# A minibinder against an archaeal KaiC domain-containing protein

The target is a KaiC domain-containing protein from Archaea, possibly one domain of it: MAVERISTGVGGLDERMEGGIPEKWVTLICGRAGTMKSTLAYSVLFNAAKTTGRRGIYVTLEQNRQSLVDHMVKIGMDPRQIEGQGGIIIVDMGRLRKEMDKKEVEGDINWPQSILTTVSNYKMKYGCDIFVLDSLAALYSITEIKNPRSEIFMFFDKLRDLDITTFLVSEMLEPDKLYFGMYGVEDFLADGIIHLEIERDARNVNLYLSVVKMRQTNHDRSYFPLIVEHGGLEIVTD

The starting binder has 71 residues: DEEIVERILELIEEGDLSGLISYAKENAERMSQDIARRVMARADPEKAADHFLFLFTYGALMERRRARRRQ

Structure prediction before any mutation:
Amino acid sequence: MAVERISTGVGGLDERMEGGIPEKWVTLICGRAGTMKSTLAYSVLFNAAKTTGRRGIYVTLEQNRQSLVDHMVKIGMDPRQIEGQGGIIIVDMGRLRKEMDKKEVEGDINWPQSILTTVSNYKMKYGCDIFVLDSLAALYSITEIKNPRSEIFMFFDKLRDLDITTFLVSEMLEPDKLYFGMYGVEDFLADGIIHLEIERDARNVNLYLSVVKMRQTNHDRSYFPLIVEHGGLEIVTD
Amino acid sequence: DEEIVERILELIEEGDLSGLISYAKENAERMSQDIARRVMARADPEKAADHFLFLFTYGALMERRRARRRQ
């Protein structure tokens, strides 16, 4: 049975993965620092909102909203182009956490559970087709994780219960690490993994994209150069 | 109850996150699902991110209160 799919928003990529990412999938967007993970995650939301009127929530825990917006404007994905359509909300949870810390309430909060509960409640009131969490590493840093395997399993289980297409920005700490998620278990729990990698060549720094895993999808496993072109992201095919 | 709803909506309109958290904390004993529902029912679509932050703040403070009582 064919599944409904959301366009990646990356020029040239959808046709190499049966038209896009299956709806309701939990997908990791992984890479080391500076690999445009946030840009790719935002690009999916921006494209979906602009072309199909879908609604999305982008939760950021570290980068403030204005900094994110300023960057996206420079790349040609200005959120003002889709304002008033109920398309994307960008939620600065990092700022909220700092304010709650000042009020001496931050330390008692179960951040993973509270974020997911709020997303669920927001979806019930306004609708939500796509959820982005930027980032898993930031969420882990404010959460006391004692049993990673069990706790991360339960977190992914709750993510699936949201019934929302989900993208998790995942920091990779070392180039030779076997895992795309910080604890490794994320790799098995996710339905998809998109990897962004920097490769140096003489004086050039090249960014590459690969779809490492995508359940129920016949996809090209090659690494493709990823560039900013025509106000968005594109892969370069030979 | 209407006073609380109106004040929360004013804080959301002003974008006063610090004030929103303080007000919700100070009035946690009077907060209820009905108040949260009434705030969200009057939500301005152009302030949707601020309504998300309110919804999170409300839920987090109620869970915090329950957790402190269990200790």

The site combines target helices, strands and a loop. From binder helix 2, L17 and I21 rest on the target helix that runs through R95, L96, M100 and K103. From binder helix 4, F52, L53 and F56 cover a largely hydrophobic surface that includes target V91, M93 and W111, while R64 and R68 reach D108 in the target loop. M40, on binder helix 3, meets target Y126.

All structures and outcomes here are computed, with each verdict coming from the scoring of a predicted interface and none from an experiment. Each variant is made from, and compared with, the best design so far, called the working design.

## Helix 4 and the target surface beneath it

T57P leaves predicted binding about the same. The threonine lies against target M100, whereas the proline, in a shifted pose, touches target I109 and S114. Binder M40 now reaches target N121, and the backbone of binder P45 hydrogen-bonds to target Y122, but binder I21 leaves target L96. These changes may offset one another, and the mutation is not kept.

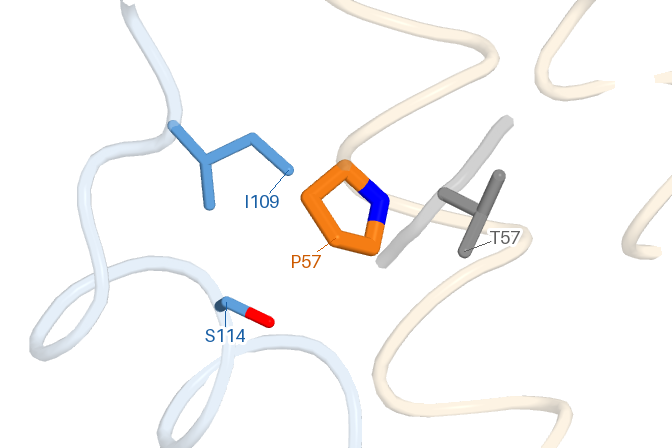
T57P with the old binder laid onto the new pose, showing the old side chain in gray, the new one in orange, and target I109 and S114 in blue. The close-ups each come from a single predicted structure, whose polar contacts are dashed; only those that persist from model to model count as bonds in the text.

R68K is neither favored nor disfavored by the calculation. The arginine forms a salt bridge with target D108, while the shorter lysine finds no lasting partner, and binder R64 loses its hydrogen bond to the backbone of target E104. This outlying salt bridge appears dispensable. The working design keeps R68.

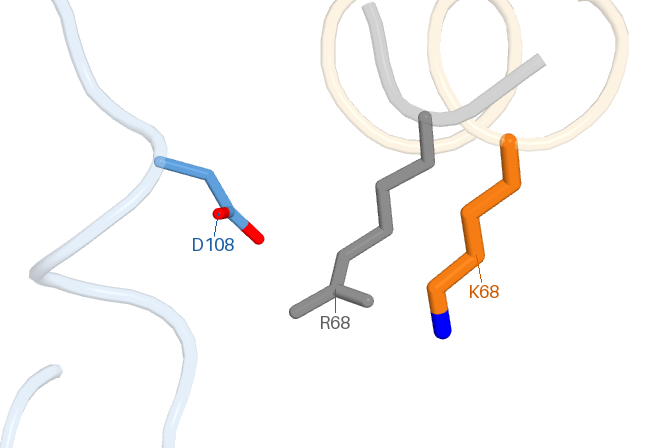
R68K beside target D108.

F56H is predicted to bind far better. The phenylalanine sits among target M93, L96, M100, W111 and I115. With histidine the pose shifts, and the ring lies along target T117, T118 and N121, hydrogen-bonding to N121. Binder M40 also gains contact with target N121, and binder P45 with target Y122.

A polar ring suits these polar neighbors, but the benefit may come from reseating the whole binder more than from one hydrogen bond. The new M40 and P45 contacts are unlikely to explain it alone, since similar ones appear with T57P. H56 enters the working design.

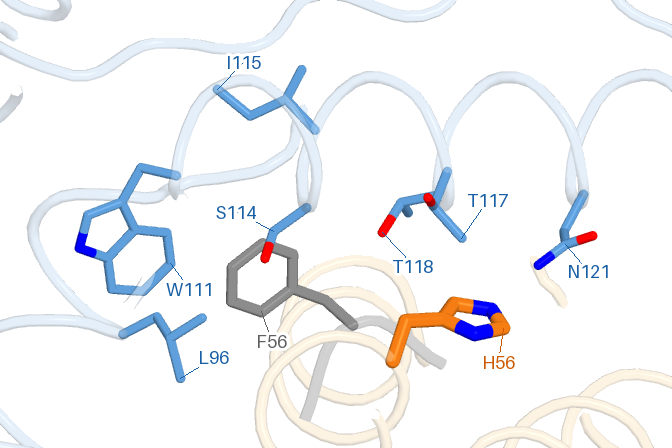
F56H with target L96, W111, I115, T117, T118 and N121.

## Around target R95 and Y122

Together, L17H and P45L give a large predicted loss. Binder L17 spans target R95, L96 and E99, whereas histidine contacts only R95, albeit with a hydrogen bond. In the binder's loop, L45 adds contacts with target R55 and I89 but lacks the proline's backbone hydrogen bond to target Y122. Either the reduced packing at 17 or the altered loop could be responsible, and both mutations are dropped.

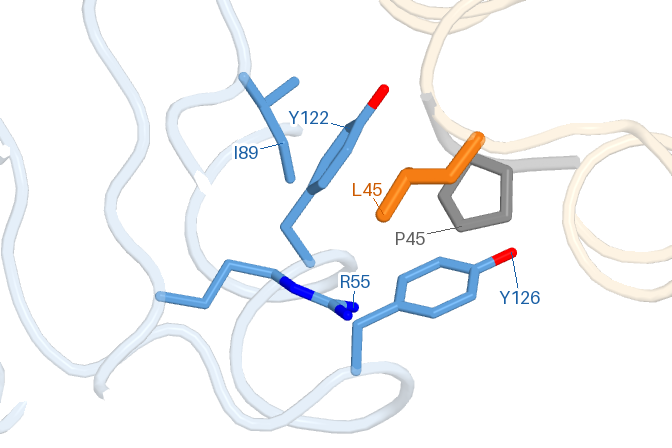
P45L with target R55, I89, Y122 and Y126.

The variant with S18N and D50V is inferior by the score. Binder N18 preserves the serine's hydrogen bond to target K103, so suspicion falls on position 50. There the aspartate forms salt bridges with target R65 and R95 and a hydrogen bond to the backbone of target D92. Valine can make none of these and leans on target L96 instead. The working design is unchanged.

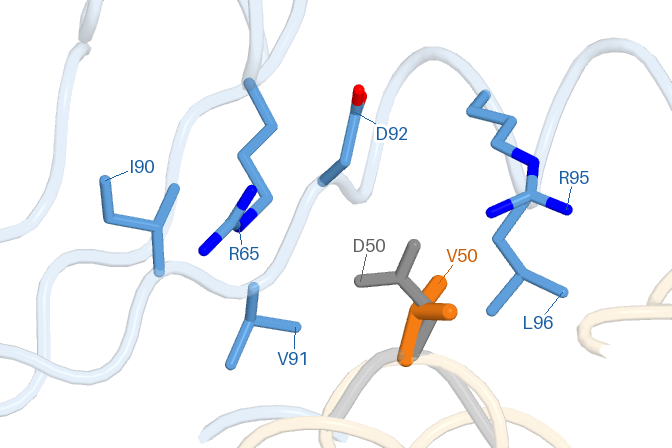
D50V with target R65, D92, R95 and L96.

Pairing M40E with E46D makes little computed difference. The methionine's packing against target N121, Y122 and K125 gives way to a hydrogen bond with N121 and another from the binder backbone to target Y126. At binder position 46, contact with target I89 is exchanged for a salt bridge to target R55, while binder D50 loses its bridge to target R95. The new polar contacts seem only to replace what is lost, and neither mutation is retained.

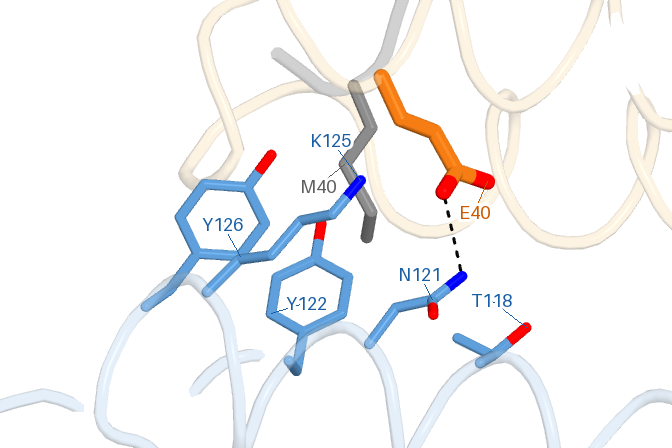
M40E with target N121, Y122, K125 and Y126.

The calculation favors L20V combined with F52I. Binder position 20 has no consistent target contact with either side chain, and I52 rests on target Y122 as the phenylalanine does. Elsewhere, the backbone of binder G15 gains a hydrogen bond to target R95, and binder H56 loses its packing against target N121. These contacts do not clearly explain the gain, and neither mutation can be credited alone. Both join H56 in the working design.

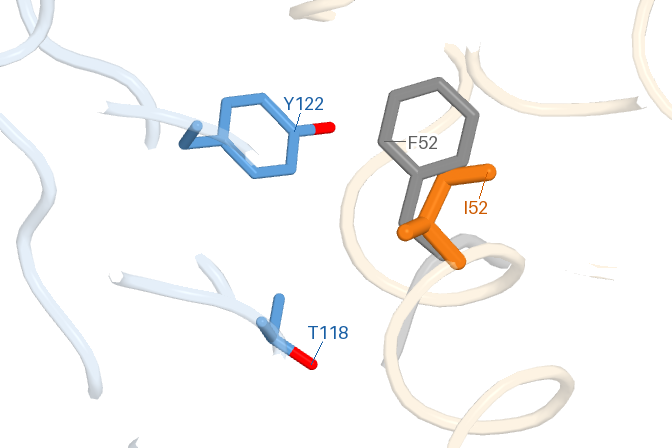
F52I beside target T118 and Y122.

## The rim at target K103 to E106

K25Q is computed to be neutral. Glutamine keeps the lysine's hydrogen bond to the backbone of target K103 and gives up contact with target V105. A positive charge therefore seems unnecessary for this interaction, although the binder keeps K25.

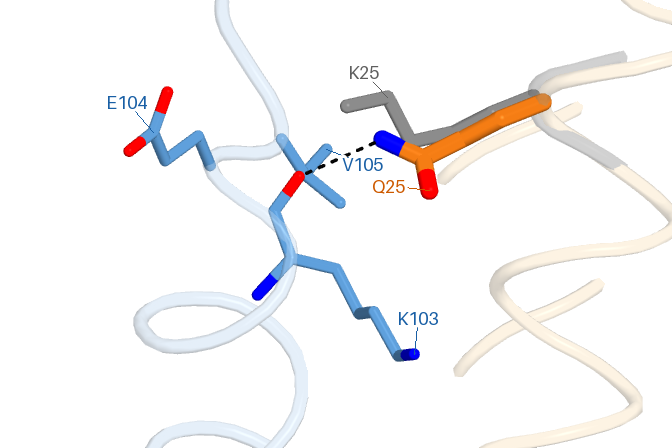
K25Q with target K103, E104 and V105.

On binder helix 4, R65K comes out level with the working design. The arginine hydrogen-bonds to the backbone of target E106, which the lysine only grazes. That bond apparently contributes little, and the mutation is set aside.

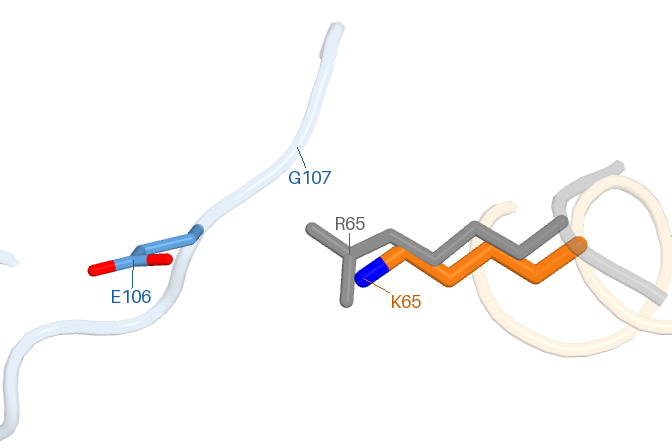
Binder mutation R65K near target E106 and G107.

## The hydrophobic center and its flanks

L17K with L53V is strongly disfavored by the calculation. Binder K17 loses the leucine's contacts with target L96 and E99 and brings a positive charge close to target R65 and R95. Binder L53 reaches target V91, M93, L96, W111, S114 and T118, much of the surface that F56 covers in the starting pose. The shorter valine falls short of M93, W111 and S114. Charge repulsion and an underfilled center are both plausible causes, and both leucines stay.

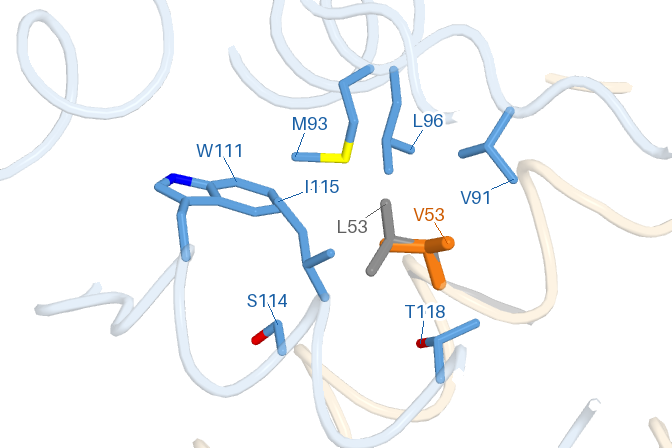
L53V with target V91, M93, L96, W111, S114 and T118.

M40L together with H56F brings a predicted gain. Binder L40 holds on to target N121, Y122 and K125 but lets go of Y126. The restored F56 lies on target T117, T118 and N121, without the histidine's hydrogen bond, and does not return to its starting place beside target W111.

The same residue can thus do different jobs in different poses, and the histidine is evidently not needed to maintain this pose. Better nonpolar packing along the target helix may explain the gain, though the two contributions cannot be separated. The working design now carries V20, L40 and I52, with phenylalanine back at 56.

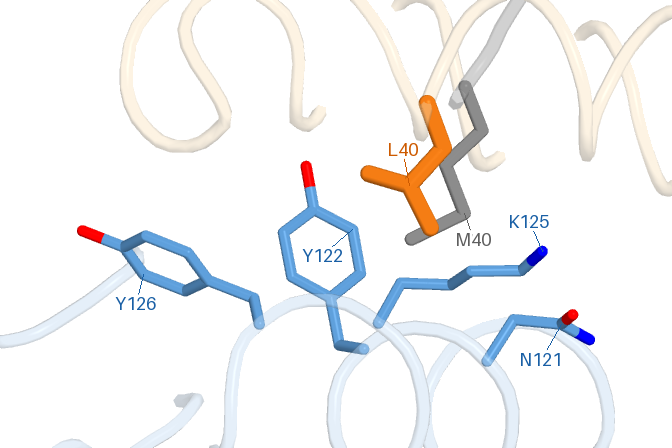
M40L with target N121, Y122, K125 and Y126.

E46V has no appreciable effect on predicted binding. Glutamate and valine both lie against target I89, which suggests that this contact uses the side chain's carbon atoms and does not depend on its charge. Binder E46 remains.

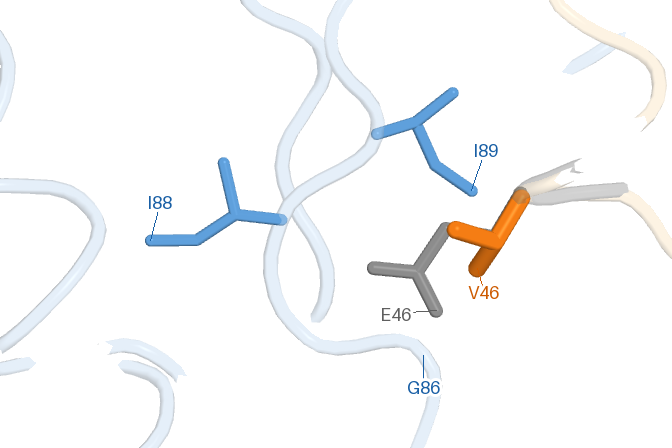
E46V near target G86, I88 and I89.

## The polar borders of the site

The combination of K25S and D50M is predicted to bind far worse. The short binder S25 loses the hydrogen bond to the backbone of target K103. Binder M50 has no stable target contact, so the links to target R65, D92 and R95 disappear. The pose shifts, bringing binder F56 onto target M93 and taking binder L40 off target N121 and Y122. The lost polar contacts may help hold the binder in register, and the variant is discarded.

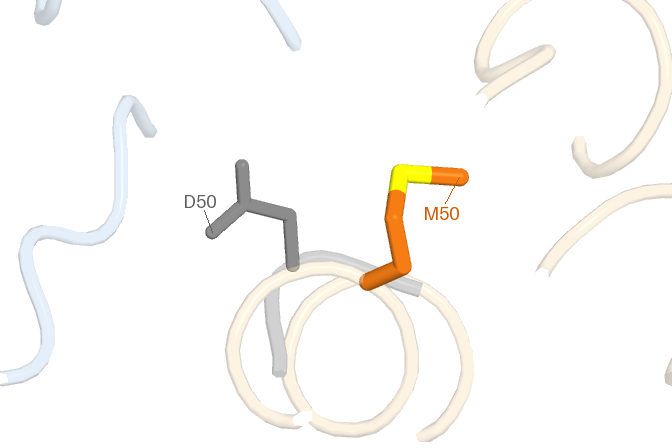
D50M with the old binder laid onto the new pose and no target residue near enough to draw.

S22T plus L61K is about even by the score. Threonine preserves the serine's hydrogen bond to target K103. Binder K61 replaces the leucine's contact with target G107 by hydrogen bonds to the backbones of target V105 and G107. Binder R68 gains a salt bridge to target D108 as binder R65 loses its bond to target E106. The loop seems to accept several arrangements equally, and neither mutation is carried forward.

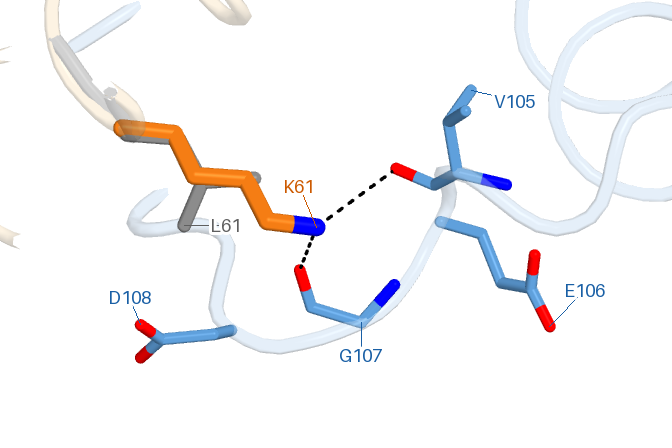
L61K along target V105, E106, G107 and D108.

L40Q and D50Y together are computed to be highly unfavorable. Binder Q40 gives up the leucine's packing and only brushes target K125 and Y126. The bulky Y50 makes none of the aspartate's polar bonds and scarcely meets target R95. The backbone hydrogen bond from binder P45 to target Y122 also goes. With two regions loosened at once, the loss cannot be assigned to either, and the working design stands.

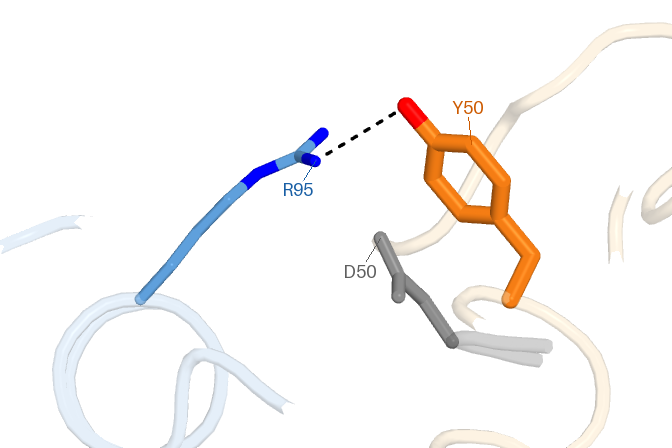
D50Y near target R95, with the old binder laid onto the new pose.

P45A with D50N is predicted to bind about as well as the working design. Alanine retains the proline's backbone hydrogen bond to target Y122 and its contact with target Y126. Asparagine loses the salt bridges but still hydrogen-bonds to the backbone of target D92. Valine, methionine and tyrosine all lack that bond, so a small polar group that fits against D92 may matter more than charge. Neither mutation is adopted.

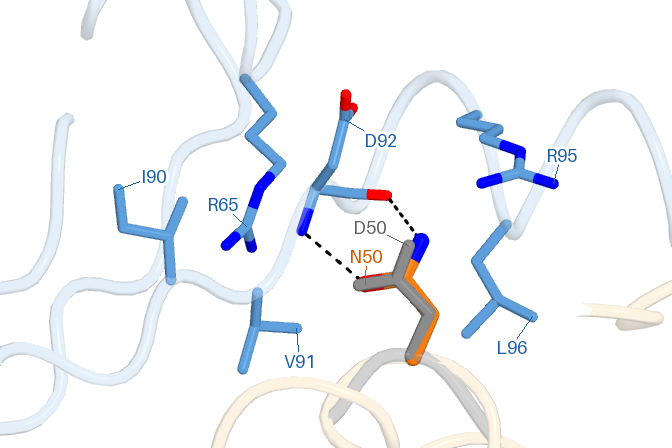
D50N with target R65, D92 and R95.

A large predicted loss follows from L17K paired with A48I. Binder position 48 is marginal either way, skimming target Y122 as alanine and target Y126 as isoleucine. Binder K17 keeps only a faint contact with target R95, and more of helix 2 comes away: S18 loses its bond to target K103, and I21 leaves target M100 and K103. Removing L17 is the likelier cause, given the other variants that replace it. The pair is rejected.

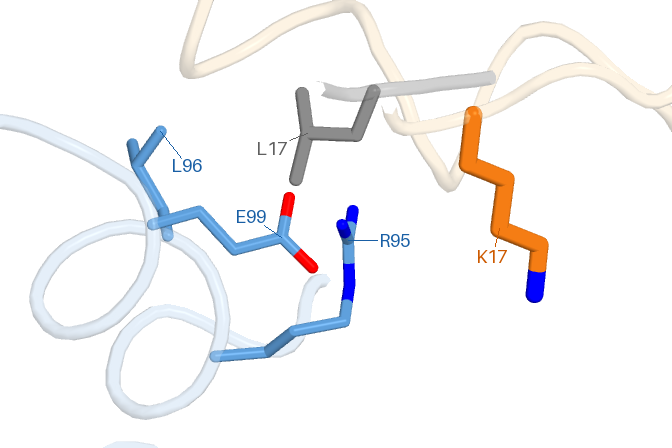
L17K with target R95, L96 and E99.

The calculation finds little to choose between the working design and a variant with D50N and F56Q. Binder N50 again keeps the hydrogen bond to target D92 without the salt bridges. Binder Q56 touches target T117 but loses T118 and N121, while binder K25 regains target V105. In this pose an aromatic ring at 56 seems optional. These mutations are not kept.

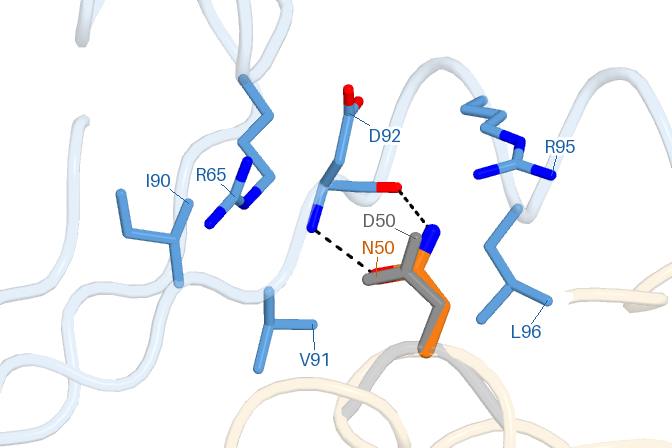
D50N among target R65, V91, D92, R95 and L96.

## The whole interface

The best design overall is the one produced by M40L and H56F. It differs from the start by L20V, M40L and F52I, is predicted to bind far better, and has a confidently modelled interface.

Its sequence is: DEEIVERILELIEEGDLSGVISYAKENAERMSQDIARRVLARADPEKAADHILFLFTYGALMERRRARRRQ

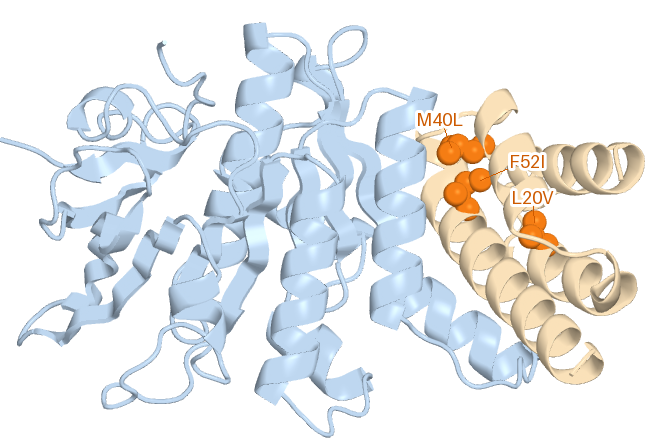
The final complex, with the target in pale blue, the binder in pale orange, and side chains that differ from the start as orange spheres.

The predictions favor a binder whose helix 4 places L53 in the hydrophobic center formed by target V91, M93, L96 and W111, with binder F54 and T57 alongside. On helix 2 they favor leucine at 17, against target R95, L96 and E99. At binder position 50 they favor aspartate or asparagine, short enough and polar enough to hydrogen-bond to the backbone of target D92. These preferences are inferred from paired mutations, with repeated support at 17 and 50 and only one variant at 53.

Along the target helix from T117 to Y126, the best computed combination is binder L40, I52 and F56, accompanied by V20 away from the contact surface. Position 56 also accommodates histidine or glutamine, so where it sits may matter more than what it is. Binder positions 46, 61, 65 and 68 tolerate the substitutions tried, as do 22 and 25 when their hydrogen bonds to target K103 survive.

The predictions disfavor variants that put lysine or histidine at 17, shorten 53, or place a hydrophobic or bulky side chain at 50. They show no clear reward for adding polar contacts around the rim.